Designing a Minibinder Against a Rhodococcus DUF4913 Protein

A tryptophan on one of the target's helices is the most distinctive residue of this site, offering a broad aromatic surface among small alanines and charged side chains. The target is a DUF4913 domain-containing protein from Rhodococcus, and the binder is a helical miniprotein of 75 residues. All structures and binding effects here are model predictions, and experiments might show otherwise.

Target sequence: MGKGSEDLPAPAFTRLEDFVQHYLCEVVNRKIGPQPSHGLAWDARWWRHSEVVARLTALWWAFEDVRASADDPSAMSNWWIRHCDPHLRVLRDGETGPMSHATDDGTWLGHGELDAGHPPEGWTRPSRLTP

Starting binder sequence: HHSSGSSPETRERLAELAEAADELEELMERYERGPEGEGAAELDRRIRSVMRRVRPLMEAIPEDDLLAFLARLFQ

Predicted structure:
């Protein structure tokens, strides 16, 4: 019987910080980069970075949904491959990632916002792709 | 000064996601603090129902729009 929604488990985590601290960071054992002498790719103060929070929230919500998919034994593997790995590739990038200049002592406060101008008067979004 | 980003369809889906996110936050907060029993079972059913609505919205919303929305939850 494929009516898993009525038999789904309670949420594992009711707050983002618990998902991050008690699942993601405990499970991910990959090298994050050299300690302070070479820069870090992960900031212990991850909540300072809006892109990090956005990506981790998406991961957390997908995680809770996948855990509720009792009739799909591949759902958690798909979560890793389709959601977790792609986000972690961005989050942990030591050159371009949102936490790429993290310091062990927390003195780096994050990258600045992207600078955006305003389009000129009369600009409209292209309605067709270029040839 | 215009808001010219997302398509009408994306804006509607983001509005639905915002409603679902508010409901999910409230339900998870009550689950964390509430006593167990029949109330807990009802909260669980409601949370599961909201998550089933959230999944297709997350899949249908372009990634950049979804991430921008989620970033605002913590601004």

At the outset, the target's Trp61 touches side chains from all three binder helices, including Leu24, Met51, Met58 and Leu70. The binder's first two helices also meet a loop near the target's N-terminus. Each step makes one mutation in the running best and is compared with it.

The first step puts isoleucine in place of the binder's Leu67 and is predicted to boost binding. Both side chains lie against the target's Ala54 and Arg55, but isoleucine branches closer to the backbone. Elsewhere, the binder's Met28 trades the target's Trp60 for Pro11, and its Met58 gains the target's Ala62. The new shape may let the helices settle a little differently. Ile67 is carried forward.

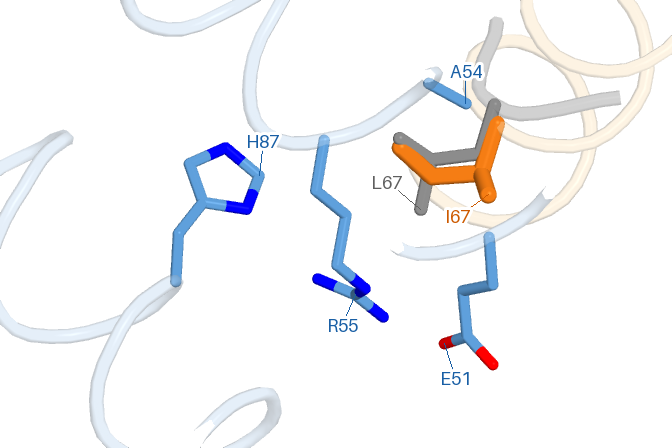
Isoleucine in place of Leu67 near the target's Ala54 and Arg55, with the old side chain gray, the new one orange and target residues blue. Here and below, any dashes link polar atoms that lie close in one sampled model; a bond that most other predictions lack is treated as absent in the text.

With tryptophan in place of the binder's Leu70, the design ranks far lower. Leucine on this third helix fits against the target's Ala54, Ala58 and Trp61, whereas the variant cannot be placed reliably on the target. The double ring is probably too large for the space.

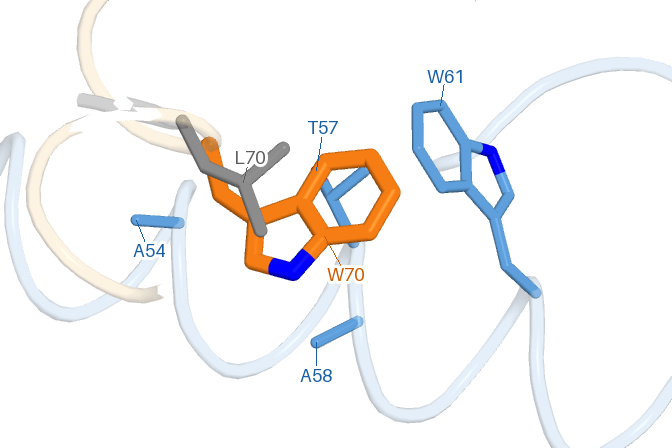
Tryptophan in place of Leu70, overlaid on the earlier pose with the target's Ala54, Thr57, Ala58 and Trp61.

Phenylalanine in place of Leu70 is predicted to diminish binding sharply. The binder's position again becomes uncertain. Both aromatic residues are hydrophobic, so the pair of results suggests that size and shape matter beside the target's two alanines.

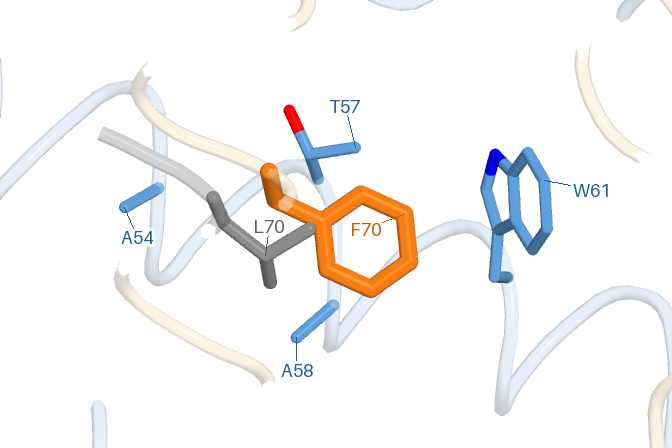
Phenylalanine in place of Leu70, with the target's Ala54, Thr57, Ala58 and Trp61.

Methionine in place of the binder's Glu63 is predicted to destabilize the complex greatly. The glutamate, on the third helix, forms a salt bridge with the target's Arg55. Methionine has a similar reach but no charge to pair with arginine, and no dependable binding arrangement emerges.

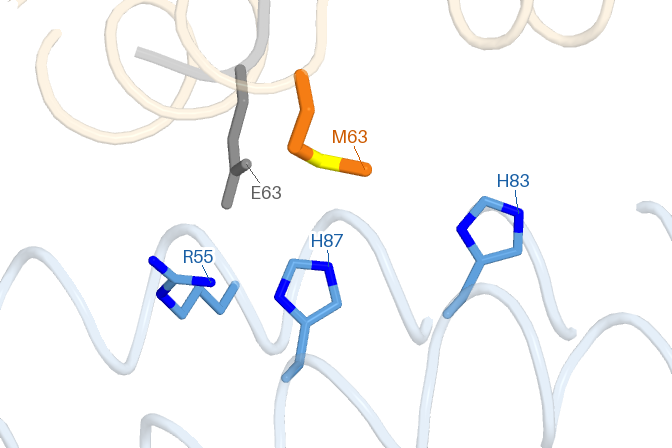
Methionine in place of Glu63, with the target's Arg55, His83 and His87.

When histidine goes in place of the binder's Arg48, predicted binding is improved. In the running best, this second-helix arginine touches the target's Pro9. Histidine touches Leu8, Pro9 and Ala68 and forms a hydrogen bond to the Pro9 backbone, so a compact polar ring seems to suit this spot between loop and helix. The binder's Arg55 also gains the target's Ala62 and Val66, while its Tyr31 loses the target's Ala10. His48 joins the running best.

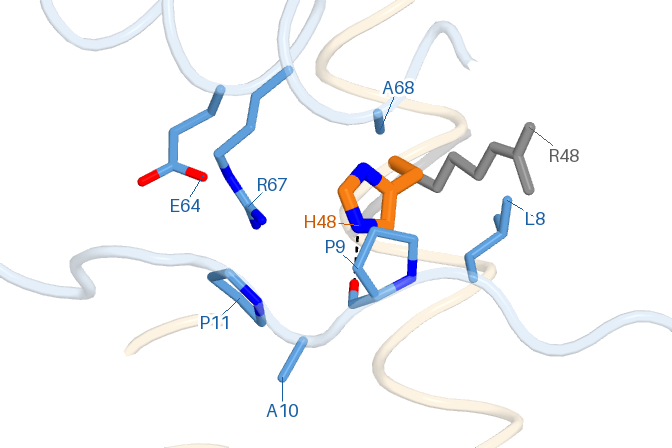
Histidine in place of Arg48, with the target's Leu8, Pro9 and Ala68.

The design with phenylalanine in place of that His48 ranks much lower. The new ring still meets the target's Leu8, Pro9 and Ala68, but it cannot make the hydrogen bond. The binder's Met28 and Ile67 also lose the target's Pro11 and Ala54, respectively. Histidine's polarity or smaller size may help seat the binder.

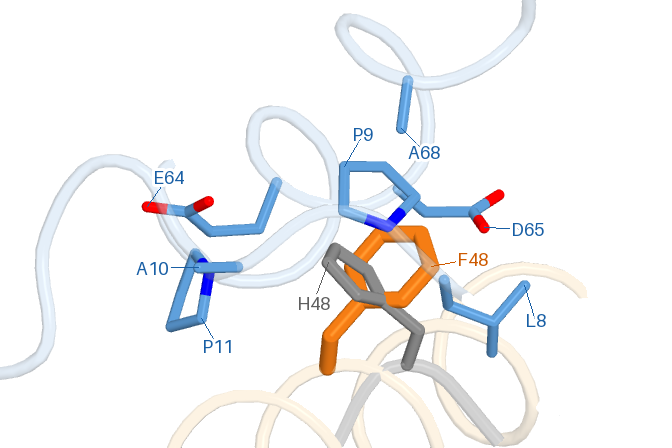
Phenylalanine in place of His48, with the target's Leu8, Pro9 and Ala68.

With methionine in place of the binder's Ile67, predicted binding is greatly reduced. Isoleucine rests on the target's Ala54 and Arg55, while the variant has no well-defined placement. Of the three hydrophobic residues seen here, methionine is the only unbranched one, which suggests a preference for a compact, branched shape.

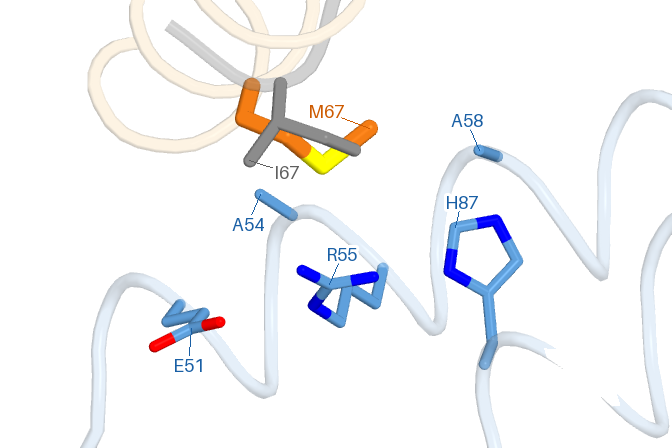
Methionine in place of Ile67, with the target's Glu51, Ala54 and Arg55.

Isoleucine in place of the binder's Ala41 is predicted to diminish binding considerably. This second-helix alanine only grazes the target's Asp7, and isoleucine finds no lasting partner. Farther along, the binder's Arg55 loses the target's Ala62 and Val66. The local contacts do not explain so large an effect, though isoleucine generally favors a helix less than alanine does.

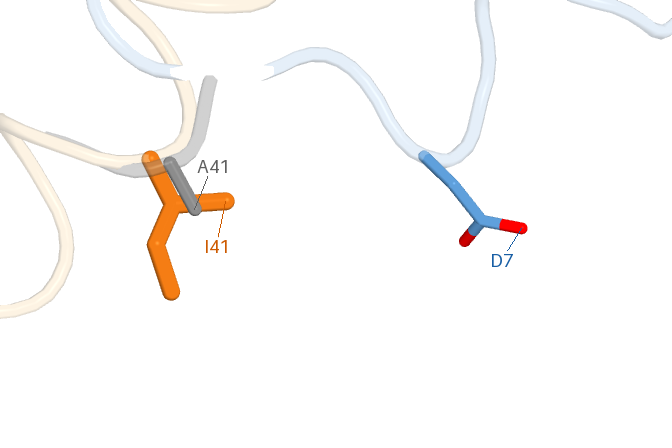
Isoleucine in place of Ala41, with the target's Asp7.

Putting glutamine in place of the binder's Glu59 makes the design rank far lower. In the running best, this second-helix glutamate forms a salt bridge with the target's Arg82 and both touches and hydrogen-bonds to its His83. Glutamine holds neither partner, and the binder's Met51, Val54 and Arg55 lose contacts too. Since the two side chains are nearly the same size, the missing charge is the likely cause.

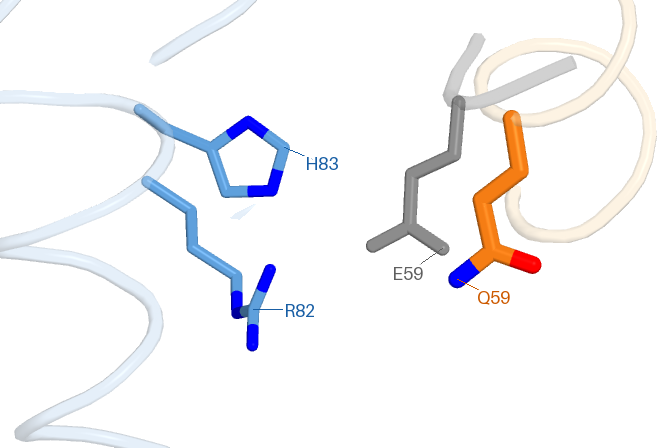
Glutamine in place of Glu59, with the target's Arg82 and His83.

Phenylalanine in place of Glu59 is predicted to destabilize the complex severely. The binder's placement becomes unreliable, so there are no new contacts to compare. Like glutamine, the ring lacks a negative charge, which supports the idea that the target's Arg82 and His83 favor an acidic partner.

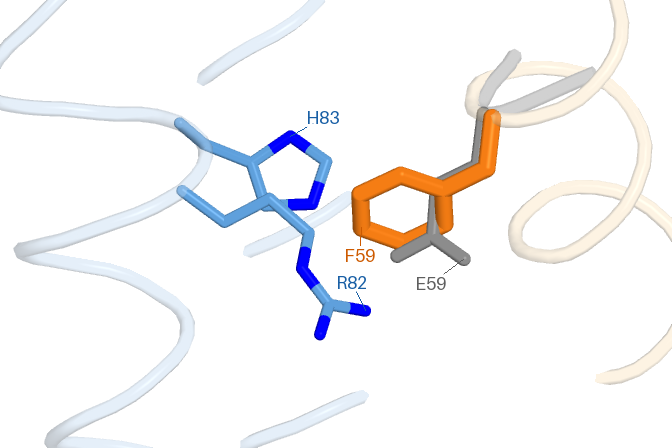
Phenylalanine in place of Glu59, overlaid on the earlier pose with the target's Arg82 and His83.

With alanine in place of the binder's Val54, predicted binding is reduced. Valine reaches from the second helix to the target's Trp61, while alanine makes no consistent contact. Removing two methyl groups probably leaves the tryptophan less well covered.

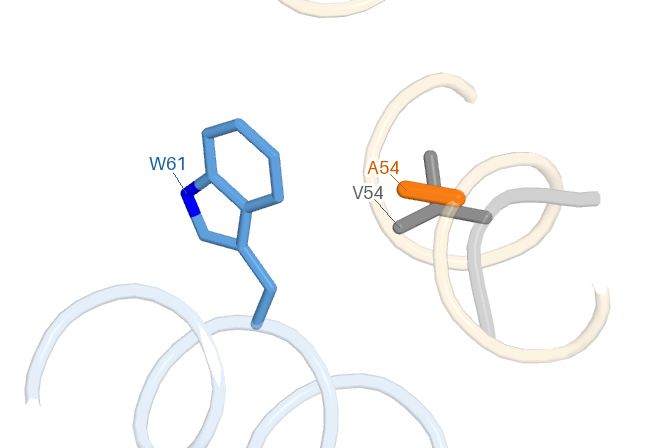
Alanine in place of Val54, with the target's Trp61.

Asparagine in place of the binder's Met28 ranks lower. From the first helix, methionine spans the target's Pro11 and Thr14, but asparagine keeps only Thr14. A short polar side chain appears less suited to reaching and covering the nonpolar proline ring.

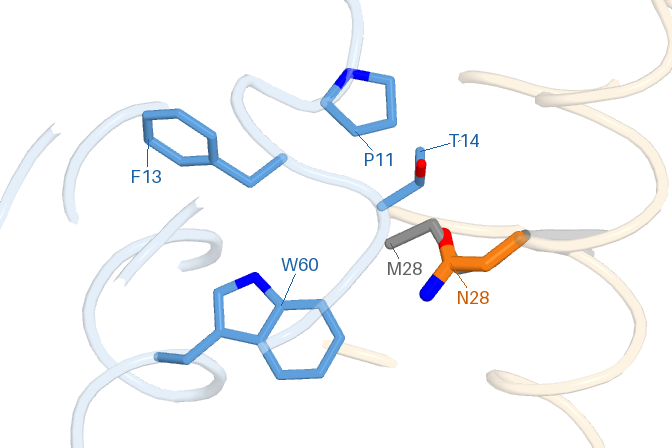
Asparagine in place of Met28, with the target's Pro11, Phe13, Thr14 and Trp60.

Lysine in place of the binder's Arg55 is predicted to diminish binding steeply. This second-helix arginine lies along the target's Ala62, Asp65 and Val66 and forms a salt bridge with Asp65. Lysine keeps the charge, yet the variant has no trustworthy placement. Arginine's longer reach and flat tip, able to donate several hydrogen bonds, probably matter as well.

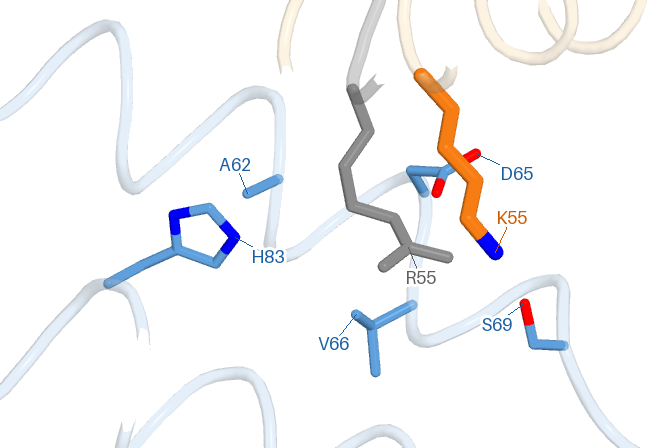
Lysine in place of Arg55, with the target's Ala62, Asp65 and Val66.

Glutamate in place of the binder's Arg45 leaves predicted binding much reduced. The arginine, on the second helix, only brushes the target's Ser5 and Leu8, and glutamate actually rests against Leu8. The contacts therefore do not account for the drop. One possibility is repulsion from the acidic Glu6 and Asp7 in the same target loop.

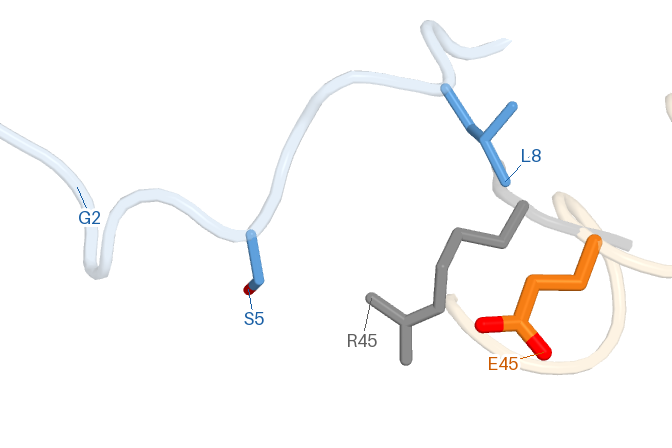
Glutamate in place of Arg45, with the target's Gly2, Ser5 and Leu8.

With glycine in place of the binder's Glu63, the design ranks far lower. The salt bridge to the target's Arg55 disappears, and the binder's own Arg55 loses the target's Ala62 and Val66. Glycine may loosen the helix, but the similar result with methionine points to the lost charge as a shared cause.

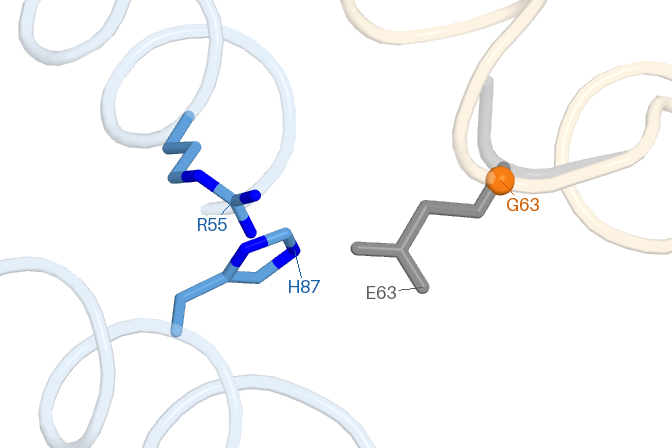
Glycine in place of Glu63, with the target's Arg55 and His87.

Glutamate in place of the binder's Met28 is predicted to destabilize the complex strongly. Methionine covers the target's Pro11 and Thr14, whereas this variant cannot be positioned with any certainty. The drop is larger than with asparagine, suggesting that this patch tolerates a charge even less than a neutral polar group.

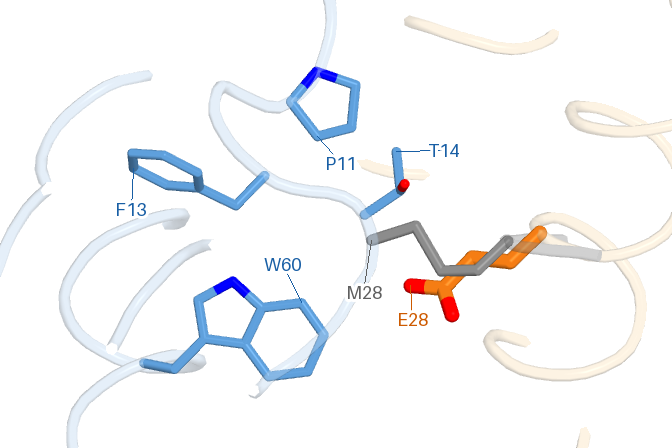
Glutamate in place of Met28, with the target's Pro11, Phe13, Thr14 and Trp60.

Phenylalanine in place of the binder's Met51 is predicted to boost binding. Both side chains extend from the second helix to the target's Trp61, Glu64 and Asp65, so the unchanged partners do not explain the gain. A flat, rigid ring may fill the space beside the tryptophan better than flexible methionine. Phe51 is kept.

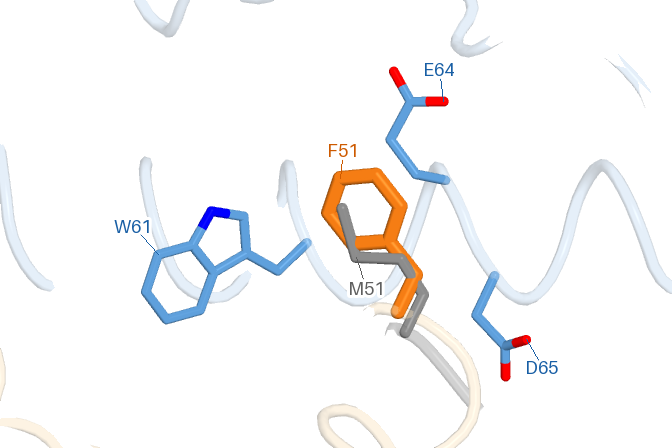
Phenylalanine in place of Met51, with the target's Trp61, Glu64 and Asp65.

The overall best design carries His48, Phe51 and Ile67. It ranks far higher than the starting binder, and its interface is predicted with confidence.

Final binder sequence: HHSSGSSPETRERLAELAEAADELEELMERYERGPEGEGAAELDRRIHSVFRRVRPLMEAIPEDDLIAFLARLFQ

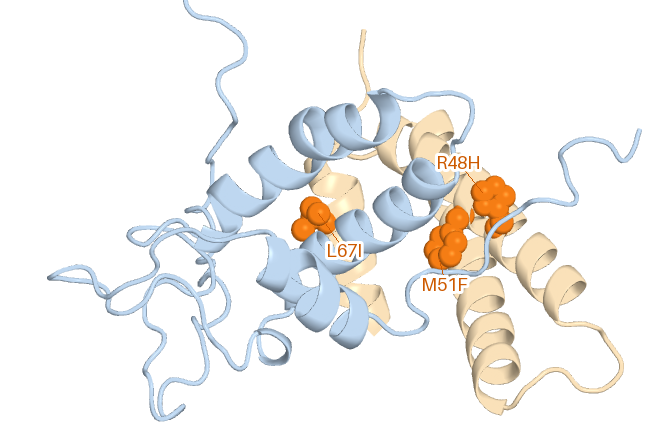
The whole final complex, with the target pale blue, the binder pale orange and the side chains that differ from the start as orange spheres.

The predictions favor a closely fitted hydrophobic surface around the target's Trp61, supplied by the binder's Leu24, Phe51, Val54, Met58, Leu70 and Phe74. Shape preferences differ by position: an aromatic ring at binder position 51, valine over alanine at 54, leucine over aromatics at 70, and isoleucine over leucine or methionine at nearby 67.

Around this center, the predictions favor the binder's Arg55 facing the target's Asp65, its Glu63 facing the target's Arg55, and its Glu59 near the target's His83. Along the target's N-terminal loop, they favor nonpolar methionine at binder position 28 and histidine at 48. The final model retains neither the His48 hydrogen bond nor the Glu59 salt bridge, so those particular bonds are less certain than the residue preferences. The binder changes to avoid, on these predictions, are uncharged residues at 59 or 63, lysine at 55, polar residues at 28, phenylalanine at 48, isoleucine at 41 and glutamate at 45.